The target is a PepSY domain-containing protein from Bacilli.

Target sequence: MKAKDFVAGILTGVAAGLIVNQAFEKMNPNTPAEQVLNSVKDAFKKEGPIDGSWIVMKPEQFTNNVLSMEVYRGGISRIRNGELEQFEFAANAETGTVVELIQK

Starting minibinder sequence: GPDARAGDLTVLLPALPGEDGEPDPILFKFDPDGPWTPLNIEFAFRLVGQVKDRISPEALERFYRAFAERVPPENREVARRNYERLLAEVRAAQ

Backbone model:
């Protein structure tokens, strides 16, 4: 319950922040993978410290029933109440918008 | 510089090639809020474990060697045990 609410909040915050920055800075080129990772990390850090993160440096094609785009895949880990929480994300490679966030 | 934290570690791991045959390097950033302890060590290897299907045993060994240099001697056994556990998983994923 609380983890789902927190995850939804992070997803919304990351999407809003990245969209505004990308609209003013870039028009079509992919955002560098490290920049996308740093933005996702910053959103998580608003809710508390993280312990580690990763991102695959090369984008890949993402398709589901609704969306088709290039994304970076990555992950975030943090400790809450002595337990490790792990998340995997997919972020639009042009805008950095997180389009998928799964708690593992 | 004074802005870098002692526990910060950024590692670029070569990854198994994707379907197009090109390597897909993976950037890891570890920025724990403190020293490398048995708990933080375990969690670092669990983080690398998220991509166990994307890395080779050779890449994992290179990570372990770089990581172990930062681990205090008294915690080196914990690092070794976690490395060996993950190595078995990586090999099974091949």
């Amino acid at each position: 319950m609380k983890a789902k609410d927190f995850v939804a909040g992070i997803l919304t915050g990351v999407a809003a922040g990245l969209i505004v920055n990308q609209a003013f800075e870039k028009m079509n080129p992919n955002t560098p993978a490290e920049q996308v990772l740093n933005s996702v990390k910053d959103a998580f850090k608003k809710e508390g410290p993280i312990d580690g993160s990763w991102i695959v440096m090369k984008p890949e094609q993402f398709t589901n029933n609704v969306l088709s785009m290039e994304v970076y895949r990555g992950g975030i880990s943090r400790i809450r109440n002595g337990e490790l929480e792990q998340f995997e994300f997919a972020a639009n490679a042009e805008t950095g918008t997180v389009v998928e966030l799964i708690q593992k | 510089g004074p802005d870098a934290r002692a526990g910060d570690l950024t590692v670029l791991l070569p990854a198994l090639p994707g379907e197009d045959g090109e390597p897909d390097p993976i950037l890891f950033k570890f920025d724990p809020d403190g020293p490398w302890t048995p708990l933080n060590i375990e969690f670092a290897f669990r983080l690398v474990g998220q991509v166990k299907d994307r890395i080779s045993p050779e890449a994992l060994e290179r990570f372990y060697r770089a990581f172990a240099e930062r681990v205090p001697p008294e915690n080196r056994e914990v690092a070794r045990r976690n490395y060996e556990r993950l190595l078995a998983e990586v090999r099974a994923a091949q």

Every structure described here, and every gain or loss in binding, is a computational estimate rather than a measurement.

The first trial changes binder asparagine 40 to arginine, in the first helix, where the asparagine only grazes target Ile79. Predicted affinity increases, and the variant becomes the parent, the design on which further edits are made. Arg40 has no persistent partner in this model, but binder Asp24 gains a salt bridge to target Lys58, and binder Asp31 gains a backbone hydrogen bond with target Asp51. The benefit may therefore be indirect.

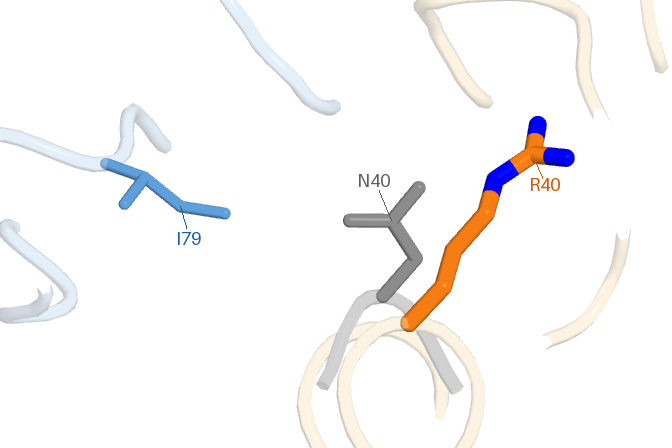
Asparagine 40 to arginine beside target Ile79, with the old side chain in gray, the new one in orange and target residues in blue. Dashes in these pictures mark polar contacts in a single prediction; a bond that most other predictions lack is treated as absent in the text.

Trial 2 changes arginine 46 to tryptophan in the same helix. The arginine rests against target Leu84 and makes a backbone hydrogen bond to target Gln86. Computed binding goes down, and the parent is retained. Trp46 touches both target residues without forming the hydrogen bond, and several contacts disappear elsewhere, including the backbone bond from binder Asp31 to target Asp51. The bulky ring may shift how the binder sits.

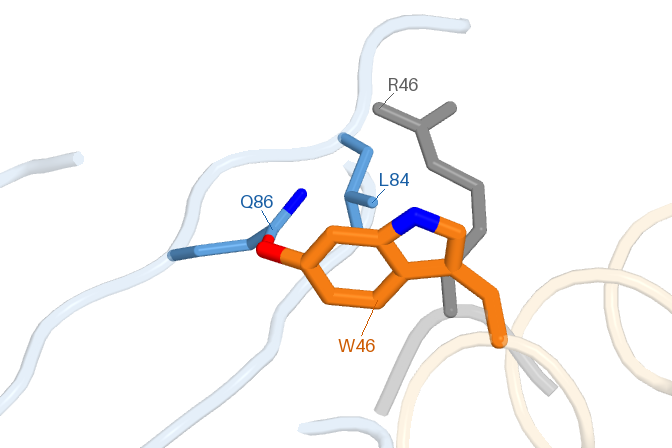
Arginine 46 to tryptophan, with target Leu84 and Gln86.

In the binder's second strand, trial 3 changes lysine 29 to glycine. The lysine lies against target Glu34 and Leu37, forms a salt bridge with that glutamate and pairs its backbone with target Ser53. The edit is expected to hurt and is dropped. Gly29 keeps only the backbone bond, which suggests that the lysine's charge and long carbon chain add to what strand pairing provides.

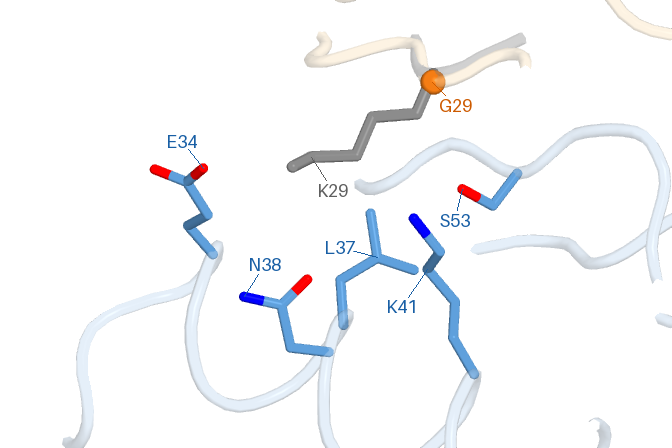
Lysine 29 to glycine, with target Glu34, Leu37, Asn38, Lys41 and Ser53.

Trial 4 changes the adjacent phenylalanine 28 to tyrosine, at a strand position that contacts target Trp54. Predicted affinity decreases sharply, so Phe28 stays. The variant cannot be placed reliably on the target. One possibility is that the added hydroxyl is buried without a hydrogen-bond partner.

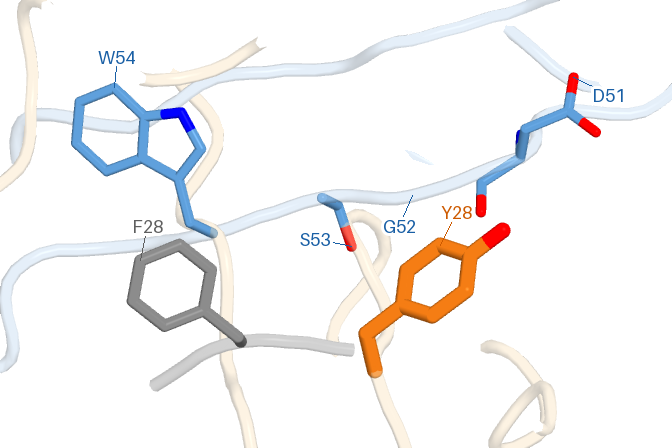
Phenylalanine 28 to tyrosine, overlaid on the parent's pose near target Asp51, Gly52, Ser53 and Trp54.

Trial 5 combines leucine 27 to glycine with aspartate 31 to glutamate. Leu27, in the second strand, touches target Glu34, Ile55 and Met57, while Asp31, in the following loop, forms a salt bridge with target Lys41 and a backbone bond with target Asp51. By the model, this variant is less likely to bind, and it is set aside. Gly27 retains a backbone bond to target Ile55 but none of the leucine's packing. Glu31 keeps its bond to Asp51 and reaches target Lys41, Lys45 and Ile50. Lost packing is a plausible cause, although the trial does not separate the edits.

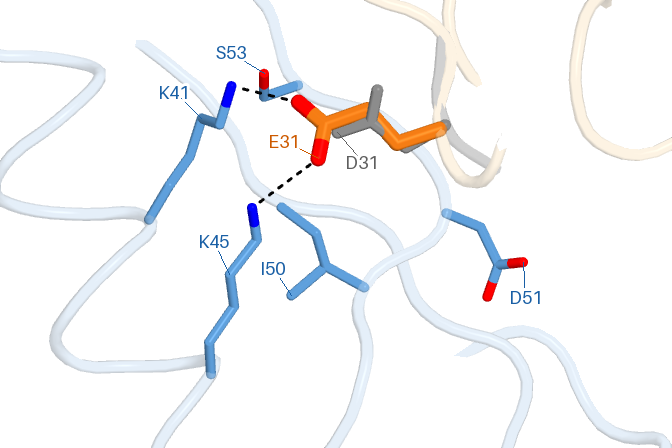
Aspartate 31 to glutamate, with target Lys41, Lys45, Ile50, Asp51 and Ser53.

Trial 6 changes arginine 46 to glutamate, at the helix position that meets target Leu84 and Gln86. Computed binding goes up, and this variant becomes the parent. Glu46 still touches Leu84 but lacks the hydrogen bond to Gln86, and binder Leu12 comes into contact with target Met57. The tryptophan variant shares all these features, so they do not explain the gain.

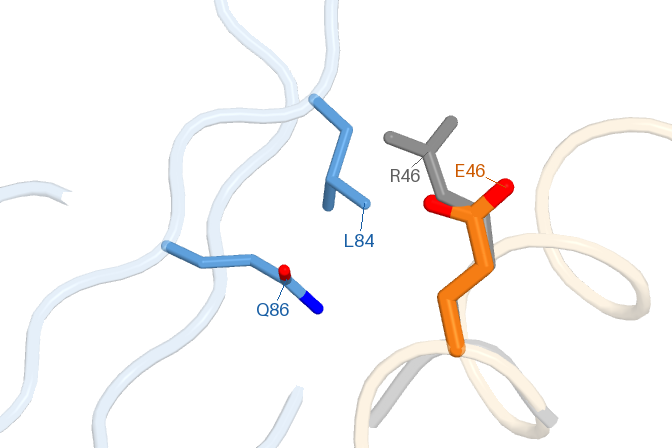
Arginine 46 to glutamate, with target Leu84 and Gln86.

Trial 7 makes the loop edit aspartate 31 to glutamate alone. In the current parent, the aspartate forms salt bridges with target Lys41 and Lys45. Predicted affinity decreases greatly, and the parent stands. The model finds no dependable arrangement for the complex. Since the charge is unchanged, the extra length of glutamate may be awkward in this particular sequence.

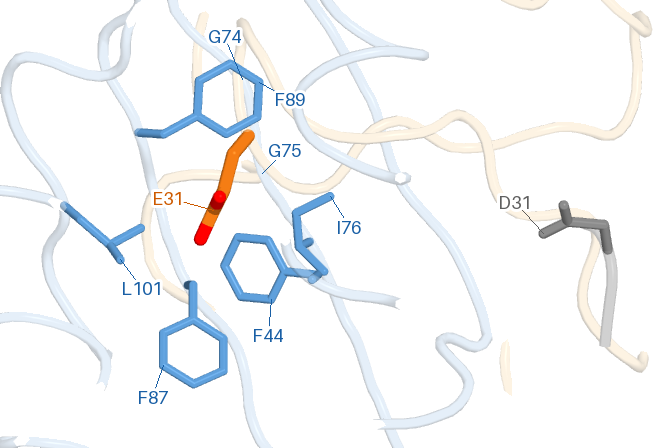
Aspartate 31 to glutamate, overlaid on the parent's pose, with target residues including Phe44, Ile76, Phe87 and Phe89.

In the binder's first strand, trial 8 changes leucine 12 to methionine. The leucine sits against target Met57. The edit is expected to hurt badly and is not kept. With the binder's position uncertain, no new contacts can be assigned. Methionine is also hydrophobic, so the branched shape of leucine may be what matters.

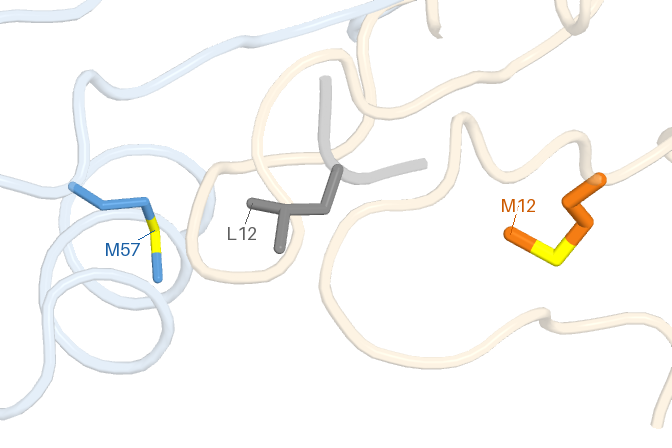
Leucine 12 to methionine, overlaid on the parent's pose beside target Met57.

Trial 9 pairs proline 25 to tyrosine with aspartate 31 to glutamate. Pro25, in the second strand, touches target Met57 and shares a backbone hydrogen bond with it, while Asp31 in the loop bridges to target Lys41 and Lys45. Predicted affinity increases, and both edits pass into the parent. Tyr25 keeps the proline's contacts, and Glu31 holds both salt bridges while adding a backbone bond with target Asp51. Binder Asp24 also gains a hydrogen bond to the backbone of target Lys58, though binder Leu27 and Lys29 lose some packing. Glu31 alone fares poorly on the same parent, so Tyr25 appears to make it acceptable, perhaps by adjusting the strand that leads into the loop. The effect of Tyr25 alone is unknown.

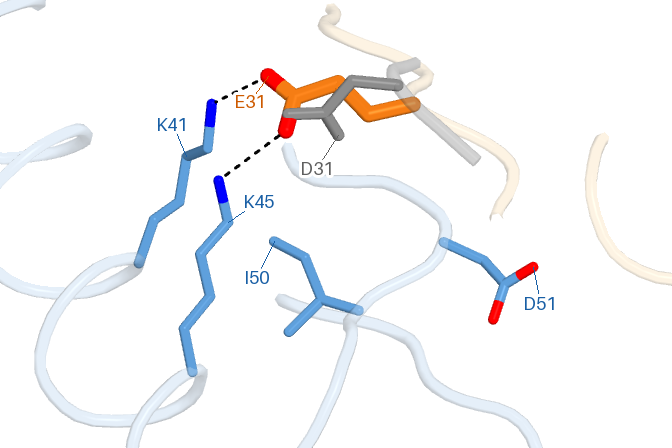
Aspartate 31 to glutamate, with target Lys41, Lys45, Ile50 and Asp51.

Trial 10 applies leucine 12 to methionine to the new parent, where the first-strand leucine still meets target Met57. Computed binding again goes down steeply, and the edit is discarded. The complex remains too uncertain to read, but the repeated result suggests that the preference for leucine holds in both backgrounds.

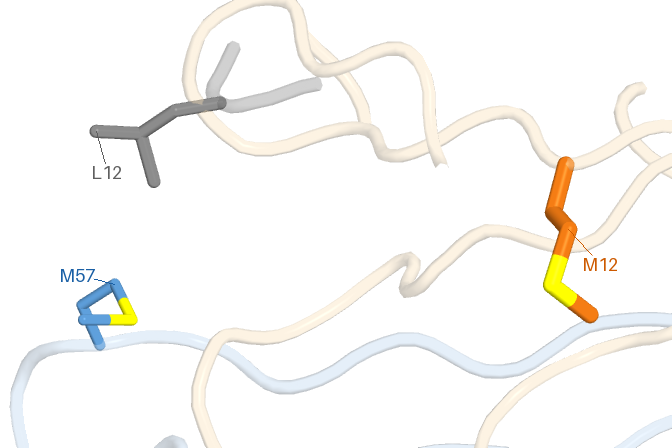
Leucine 12 to methionine, superimposed on the parent's pose, with target Met57.

Trial 11 changes leucine 12 to phenylalanine at the same contact with target Met57. The model rates this variant far less likely to bind, and Leu12 remains. No trustworthy placement emerges. A rigid aromatic ring may fit poorly in a space suited to leucine.

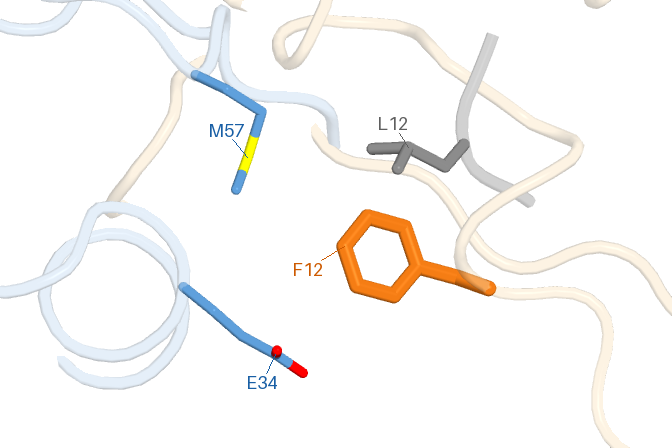
Leucine 12 to phenylalanine, overlaid on the parent's pose near target Glu34 and Met57.

Trial 12 combines phenylalanine 28 to leucine, in the second strand, with glutamine 50 to tyrosine, in the first helix. Both original residues lie against target Trp54, and Gln50 also hydrogen-bonds to it and to target Gln86. A large decrease in predicted affinity follows, and neither edit is kept. The model cannot settle on a bound structure. Both edits could disturb the surroundings of Trp54, and this trial cannot divide the loss between them.

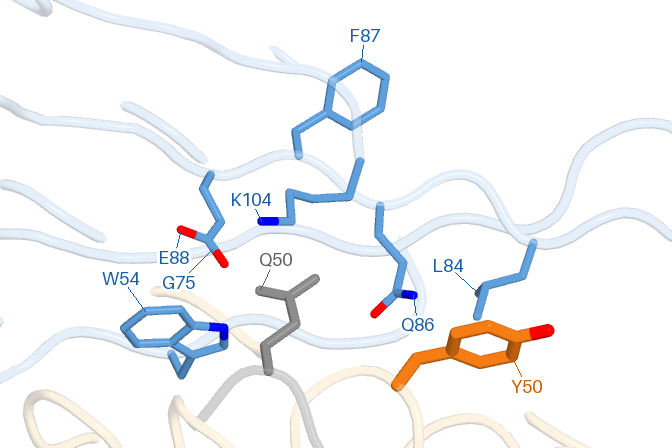
Glutamine 50 to tyrosine in the double variant, overlaid on the parent's pose, with target residues including Trp54, Leu84, Gln86 and Glu88.

Trial 13 changes leucine 12 to lysine, in the first strand beside target Met57. Computed binding goes down sharply, leaving the parent in place. There is no reliable complex to inspect. A charge is probably unwelcome at this nonpolar contact, but the losses with methionine and phenylalanine point to a broader need for leucine's shape, either at the interface or within the binder's own fold.

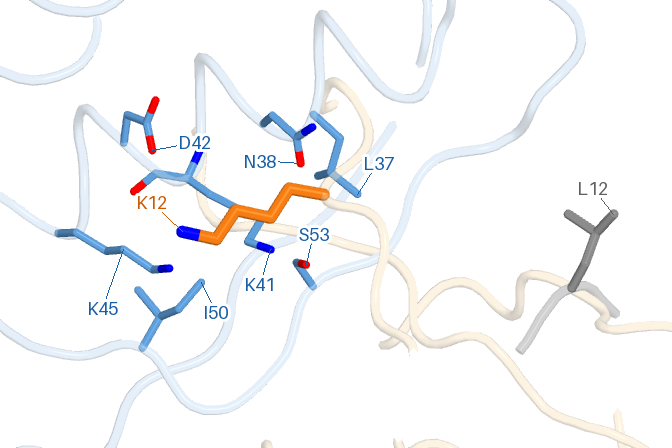
Leucine 12 to lysine, overlaid on the parent's pose, with target residues including Leu37, Asn38, Lys41 and Asp42.

Trial 14 changes isoleucine 26 to lysine. This second-strand isoleucine lies against target Trp54 and Val56. The edit is expected to hurt severely and is not carried forward. Lys26 still reaches both residues, but binder Gln50 loses its packing against Trp54, binder Leu47 leaves target Ser53, and binder Asp24 loses its bond to the backbone of target Lys58. Replacing a branched, strand-favoring residue with a charged one likely unsettles this hydrophobic patch.

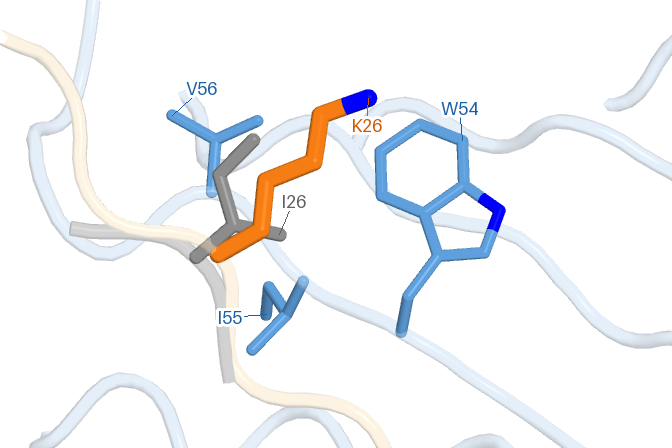
Isoleucine 26 to lysine, with target Trp54, Ile55 and Val56.

Trial 15 makes the helix edit glutamine 50 to tyrosine alone, replacing a residue that touches and hydrogen-bonds to target Trp54 and Gln86. Predicted affinity decreases steeply, so Gln50 stays. The binding geometry is unresolved, but the larger ring probably cannot reproduce the amide's hydrogen bonds. This edit is enough to produce a large loss like that of trial 12, which leaves the effect of Leu28 undetermined.

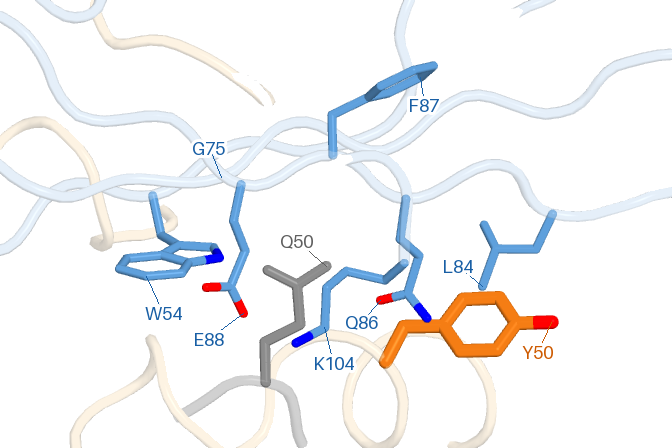
Glutamine 50 to tyrosine, overlaid on the parent's pose, with target residues including Trp54, Leu84, Gln86 and Glu88.

Trial 16 combines glutamate 31 to isoleucine with leucine 47 to tyrosine. Glu31, in the loop, engages target Lys41, Lys45 and the backbone of Asp51, while Leu47, in the first helix, covers target Gly52, Ser53 and Trp54. The variant is much less likely to bind, by the model, and the parent is retained. No credible placement is obtained. Isoleucine cannot form the salt bridges, and tyrosine may crowd the target strand, so either edit or both could be responsible.

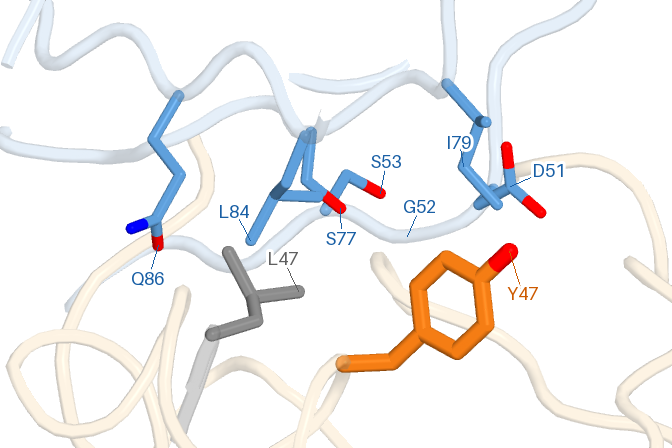
Leucine 47 to tyrosine, overlaid on the parent's pose, with target residues including Gly52, Ser53, Ile79 and Leu84.

The best design overall is the variant from trial 9, which carries proline 25 to tyrosine, aspartate 31 to glutamate, asparagine 40 to arginine and arginine 46 to glutamate. Its computed binding is far better than that of the start, and its interface is modelled with confidence. In this structure, binder Arg40 forms a salt bridge with target Asp51, a contact absent in the first trial.

Final minibinder sequence: GPDARAGDLTVLLPALPGEDGEPDYILFKFEPDGPWTPLRIEFAFELVGQVKDRISPEALERFYRAFAERVPPENREVARRNYERLLAEVRAAQ

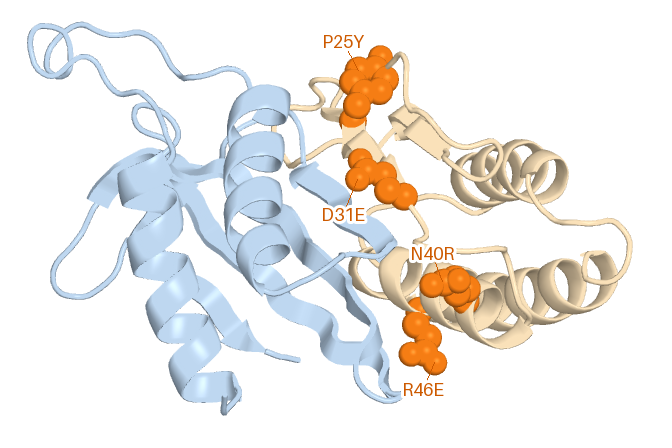
The whole final complex, with the target in pale blue, the binder in pale orange and the side chains that differ from the start as orange spheres.

The predictions favor a binder whose strand and following loop pair with the target backbone at Met57, Ile55, Ser53 and Asp51, and whose side chains surround target Trp54. Binder Ile26, Phe28, Leu47 and Val51 supply the nonpolar surface there, and Gln50 adds hydrogen bonds to target Trp54 and Gln86. Leucine is preferred at binder position 12, beside target Met57, while binder Phe43 covers target Ile79 and Leu84. Complementary charges border this core: binder Lys29 meets target Glu34, binder Asp20 meets target Lys58, and an acid at binder position 31 meets target Lys41 and Lys45. Glutamate at 31 is favored only alongside Tyr25, and the binder's Arg40 and Glu46 are favored for less evident reasons. The models argue against glycine in the pairing strand, lysine at nonpolar positions 12 and 26, tyrosine at 28 or 50, tryptophan at 46, and even hydrophobic substitutes for Leu12 such as methionine and phenylalanine.